The starting design was an 84-residue helical minibinder aimed at a membrane protein from Hyphomicrobiales. The target sequence used may represent only one domain of that protein.

Target sequence: MCALVHLCLSETAMAQGIGCVLQTAAGSQRQILRCRDGLTIEAEAGAAYNLVDENRDNRPDAVNLQGRAIFIDAPAQSARQGFQIMTPQAIAAVRGTQWAVDVSGTRTSVLVVTGRVAVRRVSGNTRGVSLGPGEGVDVEAGTSPLVVRRWPAARAAALLARLGR

Starting design: NRVKELLEEFLKTARAFIKYLEKNPREAKSEKAKYQILRAIADVEVMIAYVEDNADKLSEEDVKNFKEDLEEAYEKLEKILAAA

Co-folded model of the target and the binder:
Amino acid sequence: MCALVHLCLSETAMAQGIGCVLQTAAGSQRQILRCRDGLTIEAEAGAAYNLVDENRDNRPDAVNLQGRAIFIDAPAQSARQGFQIMTPQAIAAVRGTQWAVDVSGTRTSVLVVTGRVAVRRVSGNTRGVSLGPGEGVDVEAGTSPLVVRRWPAARAAALLARLGR
Amino acid sequence: NRVKELLEEFLKTARAFIKYLEKNPREAKSEKAKYQILRAIADVEVMIAYVEDNADKLSEEDVKNFKEDLEEAYEKLEKILAAA
């Protein structure tokens, strides 16, 4: 019995505890979590996040994201119970969506690639908005309504490039 | 019909949550409950869009009934949140 056995067993204890296998993206510090039913979570290098499995079925149903960006690919079969990203400023909910969330300081930005995302503030004016493909929203604390915009291609591409897209 | 099954399961879960909150008004006023209510409202909004995006897989009657039921769930959750 040697250190190699211990290294194999410690590969991704946190991710394996909820049915995901962690890989580090080649040539970078990005993390790729491959989960059941085709769910994929890509985290930017240094992203501060944790997975949530509230119903304890070994399938994550949410992510807490405190900093930097993640990309979610949640195909229809993985979205049986929906999926959420929770940040200090926002709650974003989906079913069967490809999308990105970026937390930078006091701002959460949400960009949709495919599908639809419902986004709302966690406090203040909590009235939600719905985003379709190519649309995004910037969320900060406050009482003004959230504003949905079609993102300029350069802005969308810059965020997606940070996530290996 | 998988779309119908998902909608029925979601509504069952949403109604159970609402019933729990109505029976436990002290807990429903907590900061933890307010946050979970906001999360539930976001899921209901997604499911309303899901009905619309999958209307071709449902009868016209089912589309109408699911939208009404989801809107009812939304309104009840918003009412509980406002009272908290």

All structures and outcomes here are computed predictions, and no affinity was measured.

The binder laid helix 3 across a surface of strands and loops. Its Y35, L38 and R39 covered the target's M86, I91 and V122, while its V46 sat by the target's A93, V94, R95 and A118. Salt bridges joined binder R39 to target E54, binder E45 and E78 to target R120, and binder D53 to target R116. Helix 1 reached the target's R80.

Each design was made from the best one so far, called the parent, and compared with it.

## Design 1: E9V

The binder's E9, on helix 1, formed a salt bridge with the target's R80. Replacing it with valine was predicted to leave binding about the same, and the parent stayed. V9 made no lasting contact with the target. The bridge probably contributed little, as is common for exposed charge pairs that compete with water.

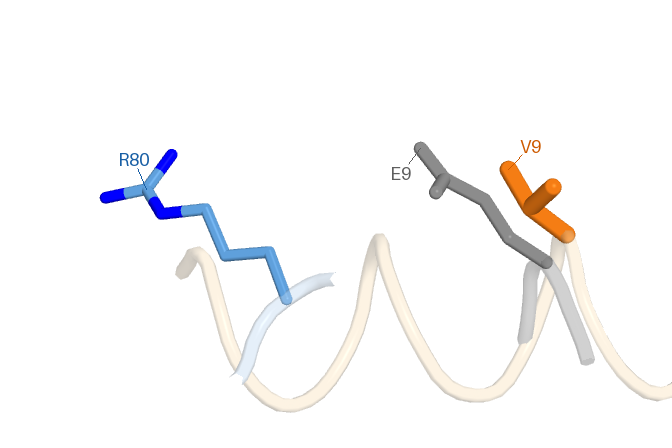
E9V near the target's R80, with the old side chain in gray, the new one in orange and target residues in blue. Only one of the repeated predictions is pictured each time, with dashes for its possible hydrogen bonds; a bond that most other predictions lack is treated as absent in the text.

## Design 2: L38Q

On helix 3, the binder's L38 rested against the target's loop residues V122 and T126. Glutamine here was predicted to boost binding, so this design became the parent.

Q38 still touched V122 and now hydrogen-bonded to its backbone. Elsewhere, binder E45 bonded to the backbone of target G128, and binder E71 and Y74 engaged target R127, although binder V46 lost target R95. An amide can satisfy exposed backbone groups as leucine cannot, which may have helped seat this loop against the binder.

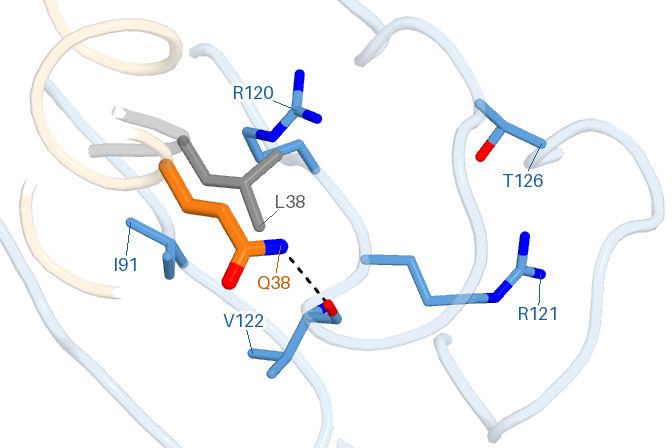
L38Q with the target's I91, R120, R121, V122 and T126.

## Design 3: R39A

The binder's R39, also on helix 3, formed a salt bridge with the target's E54, hydrogen-bonded to Q84, and lay along Q84, M86 and I91. Predicted binding diminished sharply with alanine, and the edit was dropped.

Of those contacts, A39 kept only the bond from its backbone to Q84. Binder Q36 picked up target E54, while binder Y35 lost target V122. Arginine offers both a charged tip and a long nonpolar stem, and this site apparently made use of both.

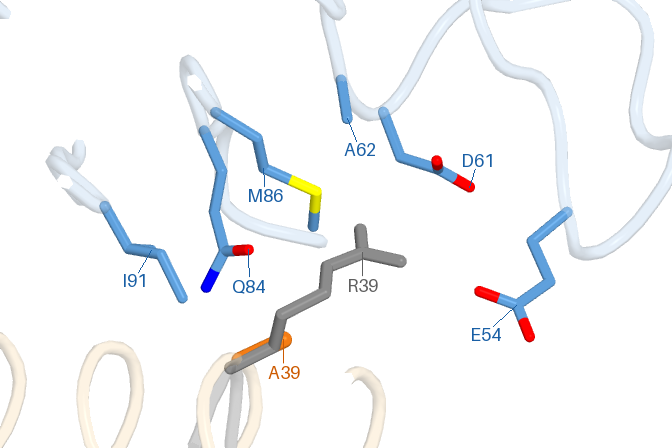
R39A with the target's E54, D61, A62, Q84, M86 and I91.

## Design 4: L6I

In the parent, the binder's L6 on helix 1 touched the target's R80 and R95. Its isomer isoleucine made no appreciable difference to predicted binding and was not retained. I6 kept only the R80 contact, suggesting that little depended on this residue reaching R95.

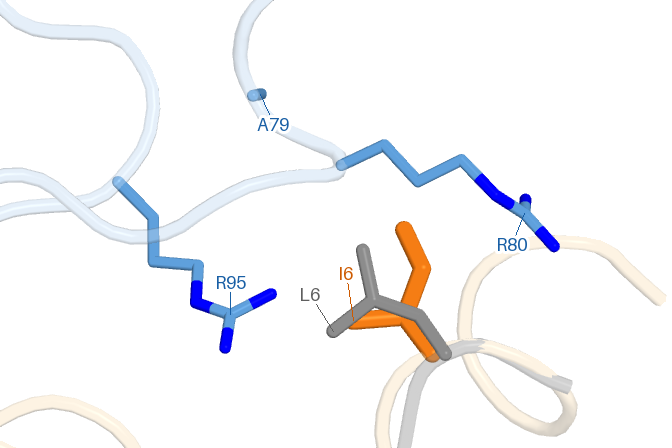
L6I with the target's A79, R80 and R95.

## Design 5: E45W

From the middle of helix 3, the binder's E45 paired with the target's R120 and hydrogen-bonded to the backbone of G128. Tryptophan was predicted to diminish binding greatly, leaving the parent in place.

W45 lay against the target's A118, G128 and V129 and bonded to the V129 backbone, but the salt bridge was gone. So were the bond from binder Q38 to target V122 and the bridge from binder E71 to target R127. The bulky ring probably disturbed the loop as well as removing a well-placed charge, and new contacts did not make up for it.

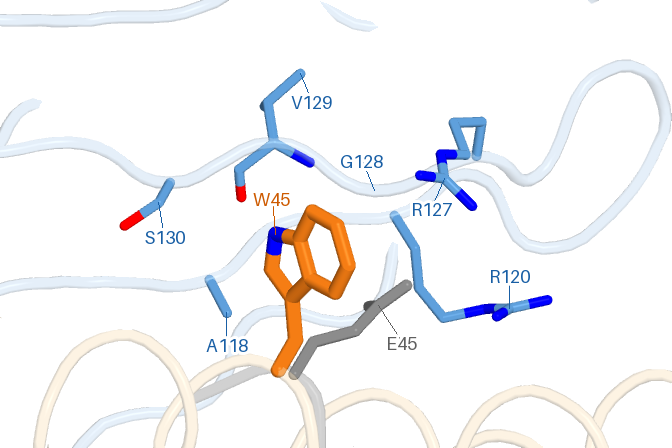
E45W with the target's A118, R120, R127, G128, V129 and S130.

## Design 6: V46M

The binder's V46 faced the target's strand residues A93, V94 and A118 from helix 3. A boost in binding was predicted for methionine, and the edit was carried forward.

M46 kept those neighbours and extended to the target's R116 and V117. Its longer, flexible side chain likely covered this largely nonpolar patch more fully. Methionine also suits a helix better than β-branched valine does.

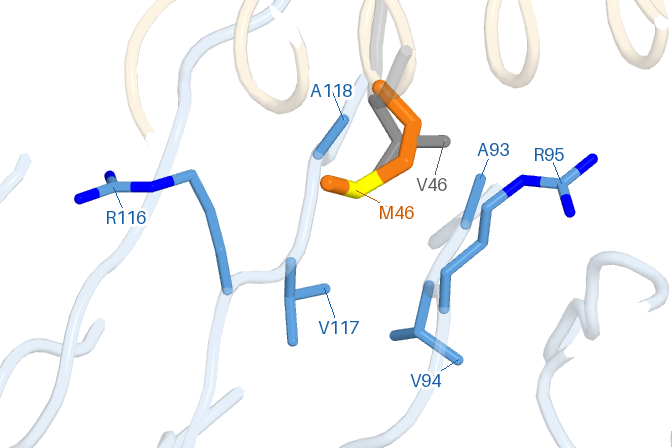
V46M with the target's A93, V94, R95, R116, V117 and A118.

## Design 7: Y35F

The binder's Y35, early in helix 3, covered the target's M86, I91 and V122. Removing its hydroxyl left predicted binding essentially unchanged, so tyrosine stayed. F35 touched the same residues, and binder Q38 added a hydrogen bond to target R120. The ring seems to have been what this hydrophobic patch used.

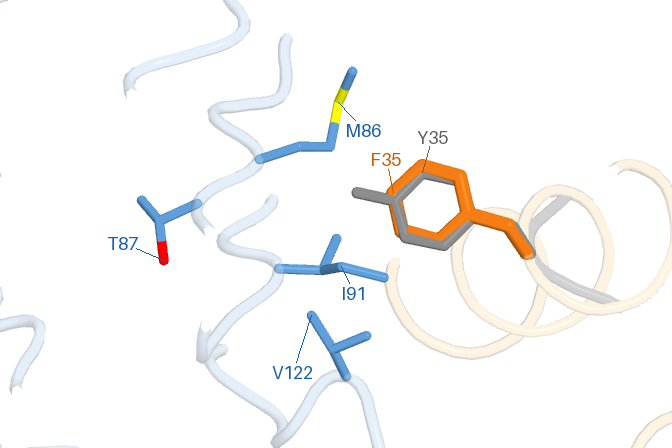
Y35F with the target's M86, T87, I91 and V122.

## Design 8: L6I

Isoleucine was tried at binder position 6 in the parent carrying M46, where L6 leaned on the target's R95. The prediction showed no real shift in binding, and the parent was kept. I6 only grazed R95, while binder R2 came up against the like-charged target R80. Both changes lay at the rim of the interface, which may be why they mattered little.

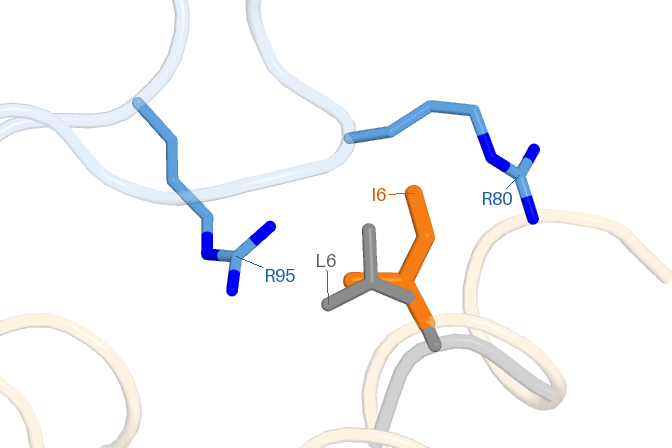
L6I with the target's R80 and R95.

## Design 9: L6F

The same binder leucine, beside the target's R95, was changed to phenylalanine. This was predicted to diminish binding and was discarded.

F6 still touched R95. Farther away, binder R39 and E45 gained salt bridges to target D61 and R127 respectively, and binder Y35 lost target V122. Since isoleucine was tolerated, the larger ring may have nudged the binder's seating, though the local contacts showed no clear cause.

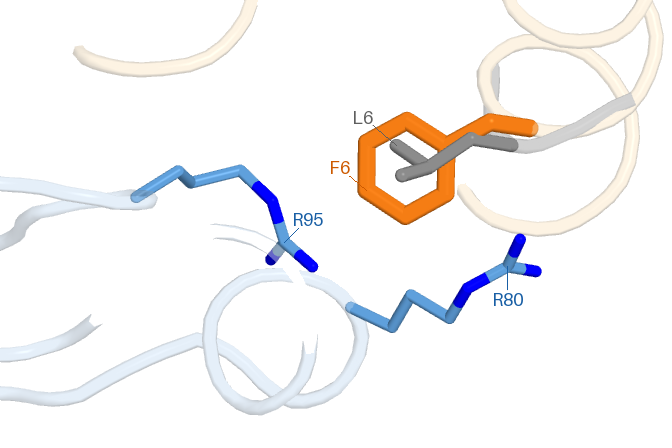
L6F with the target's R80 and R95.

## Design 10: I41E

The binder's I41, on helix 3, lay against the target's R120. With glutamate there, the model predicted diminished binding, and the edit went no further.

E41 did form a salt bridge with R120, but binder E78 lost its own, and binder Y35 lost the target's I91 and V122. With binder E45 already serving R120, another acid probably just competed for the same charge while giving up nonpolar cover of the arginine's stem.

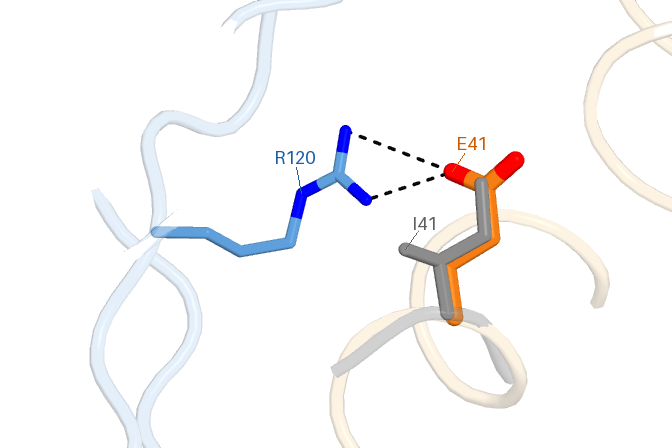
I41E with the target's R120.

## Design 11: L6Y + R39V + A42Y

The binder's L6 touched the target's R95, and its R39 engaged the target's E54, Q84 and M86. Its A42, in the middle of helix 3, sat against the target's I91 and R120. Together the edits were predicted to diminish binding severely, and none was kept.

The binder could not be placed reliably, so no new contacts could be read. Losing R39 had been costly in design 3, and tyrosine may have been too large for the space around A42, but the effects could not be separated.

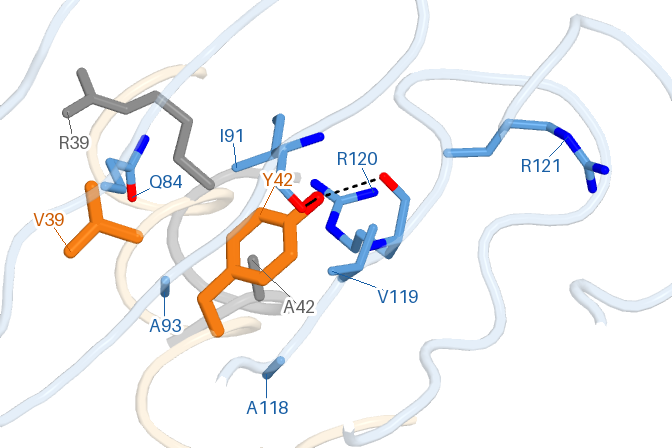
A42Y and R39V with the target's Q84, I91, A93, A118, V119, R120 and R121.

## Design 12: F10L

The binder's F10, on helix 1, only brushed the target's R95. Leucine was predicted to diminish binding, so the parent stood.

L10 was just as marginal a contact, while binder R39 gained target D61 and binder Y35 lost target V122. These changes did not clearly explain the result. The phenylalanine may have helped hold the binder's own helices in position.

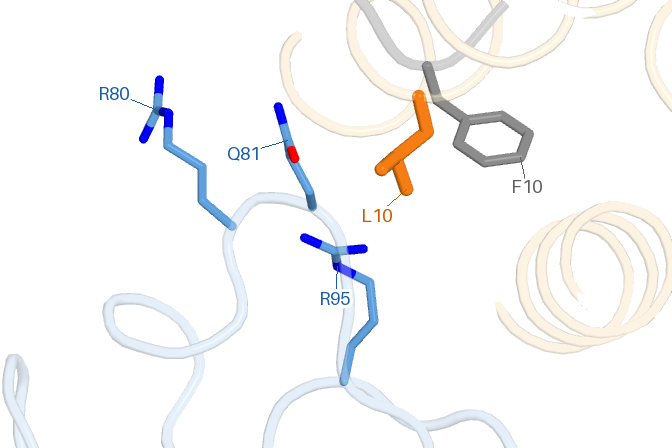
F10L with the target's R80, Q81 and R95.

## Design 13: L6F + D43L + E71A

The binder's L6 contacted target R95, its D43 on helix 3 hydrogen-bonded to target Q84, and its E71 on helix 4 paired with target R127. The combination diminished predicted binding and was set aside.

F6 stayed on R95, L43 lay against the target's G82, Q84 and A93, and A71 had no consistent partner. Binder M46 shifted from target R116 toward G82 and R95. Trading polar pairings for nonpolar contact may have hurt, but L6F alone had also lowered the prediction, so the other edits could not be judged.

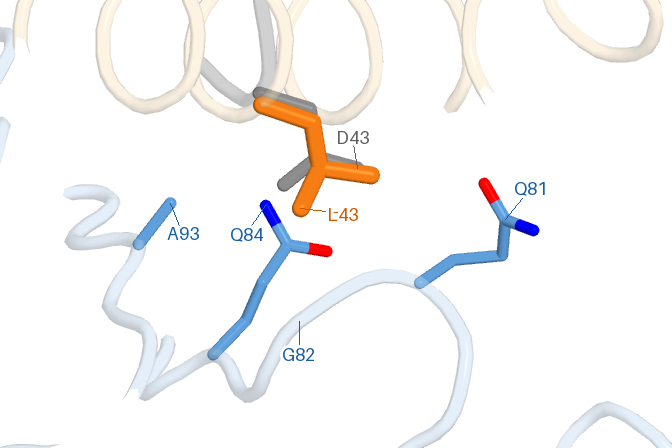
D43L with the target's Q81, G82, Q84 and A93.

## Design 14: K4E + Q38L + E78M

The binder's K4, on helix 1, had no regular target partner. Its Q38 touched target V122 and bonded to that residue's backbone, and its E78 on helix 4 paired with target R120. Binding was predicted to hold roughly steady, and the parent remained.

E4 stayed clear of the target, L38 touched V122 without the hydrogen bond, and M78 met the target's N125. Given design 2, the return to leucine might have carried a cost. Another edit may have offset it, or glutamine may have mattered less in this parent.

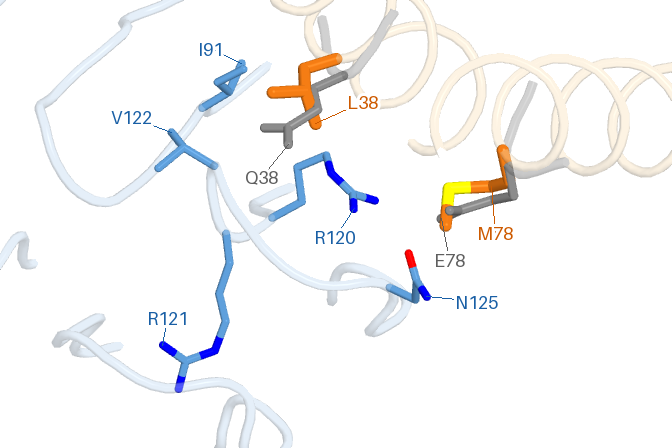
Q38L and E78M with the target's I91, R120, R121, V122 and N125.

## Design 15: L6I + I41M + E78S

The binder's L6 touched target R95, while its I41 and E78 both met target R120, through side-chain packing and a salt bridge respectively. This set was predicted to boost binding and became the new parent.

I6 barely reached R95, M41 stayed against R120, and S78 hydrogen-bonded to the target's N125 through both side chain and backbone. Binder Q38 exchanged its bond to V122 for bonds to target R120 and the G124 backbone. A small polar residue at 78 and a flexible one at 41 may have let the loop fit more closely. L6I had been neutral alone, which pointed toward the other edits without isolating either.

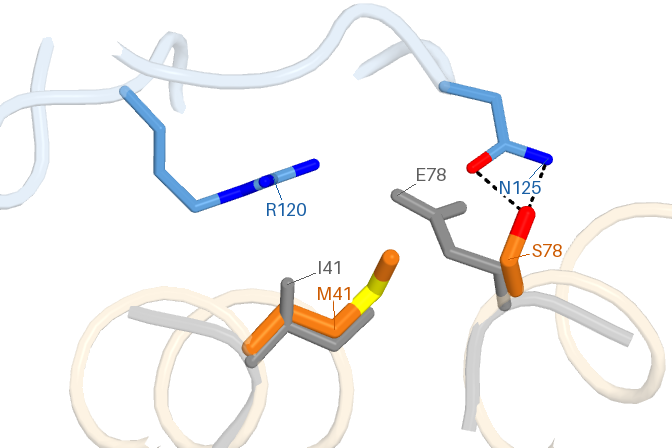
E78S and I41M with the target's R120 and N125.

## Design 16: I48V

The binder's I48, on helix 3, made only glancing contact with the target's R127. Shortening it to valine had no clear effect on predicted binding, and isoleucine was kept. V48 skimmed R127 in the same way, so the missing carbon probably had little role at the interface.

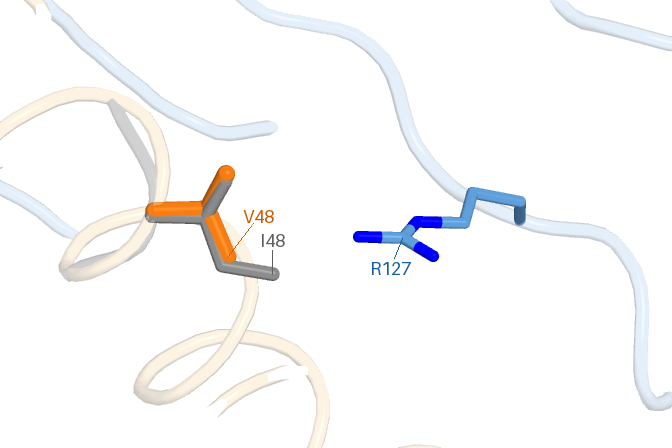
I48V with the target's R127.

## The final design

Design 15 was the best overall, carrying L6I + L38Q + I41M + V46M + E78S. It was predicted to boost binding greatly over the starting design, and its interface was modelled with confidence.

Final design: NRVKEILEEFLKTARAFIKYLEKNPREAKSEKAKYQIQRAMADVEMMIAYVEDNADKLSEEDVKNFKEDLEEAYEKLSKILAAA

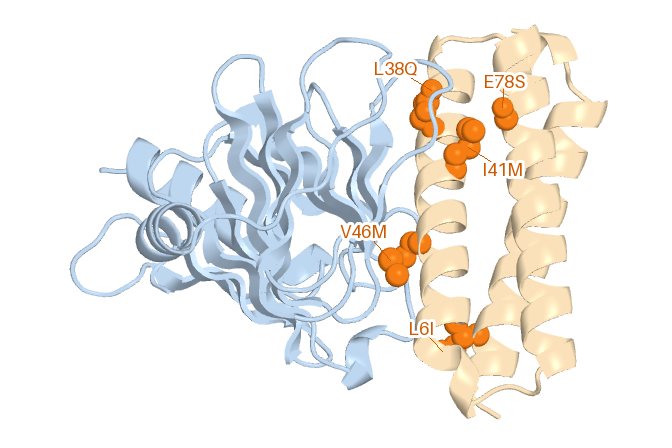
The whole final complex, with the target in pale blue, the binder in pale orange and the side chains that differ from the start as orange spheres.

## What this target wants from a binder

The predictions favored an interface carried by helix 3, with arginine at binder position 39 for the target's E54 and Q84, and glutamate at 45 for R120 and the G128 backbone. Around these, they favored methionine at 46 over the target's A93, V94, V117 and A118, and accepted either tyrosine or phenylalanine at 35 near M86 and V122. A nonpolar residue at 41 suited the target's R120. Alanine at 42 remained throughout, though it was never tested alone.

The target's loop from V122 to G128 appeared to prefer hydrogen-bonding partners, namely glutamine at binder position 38 and, on the evidence of a combined edit only, serine at 78.

The predictions argued against cutting back the binder's R39, putting a large ring at 45 or 6, adding an acid at 41, or shrinking F10 to leucine. An extra salt bridge was no guarantee of better predicted binding, and the peripheral one from binder E9 was dispensable.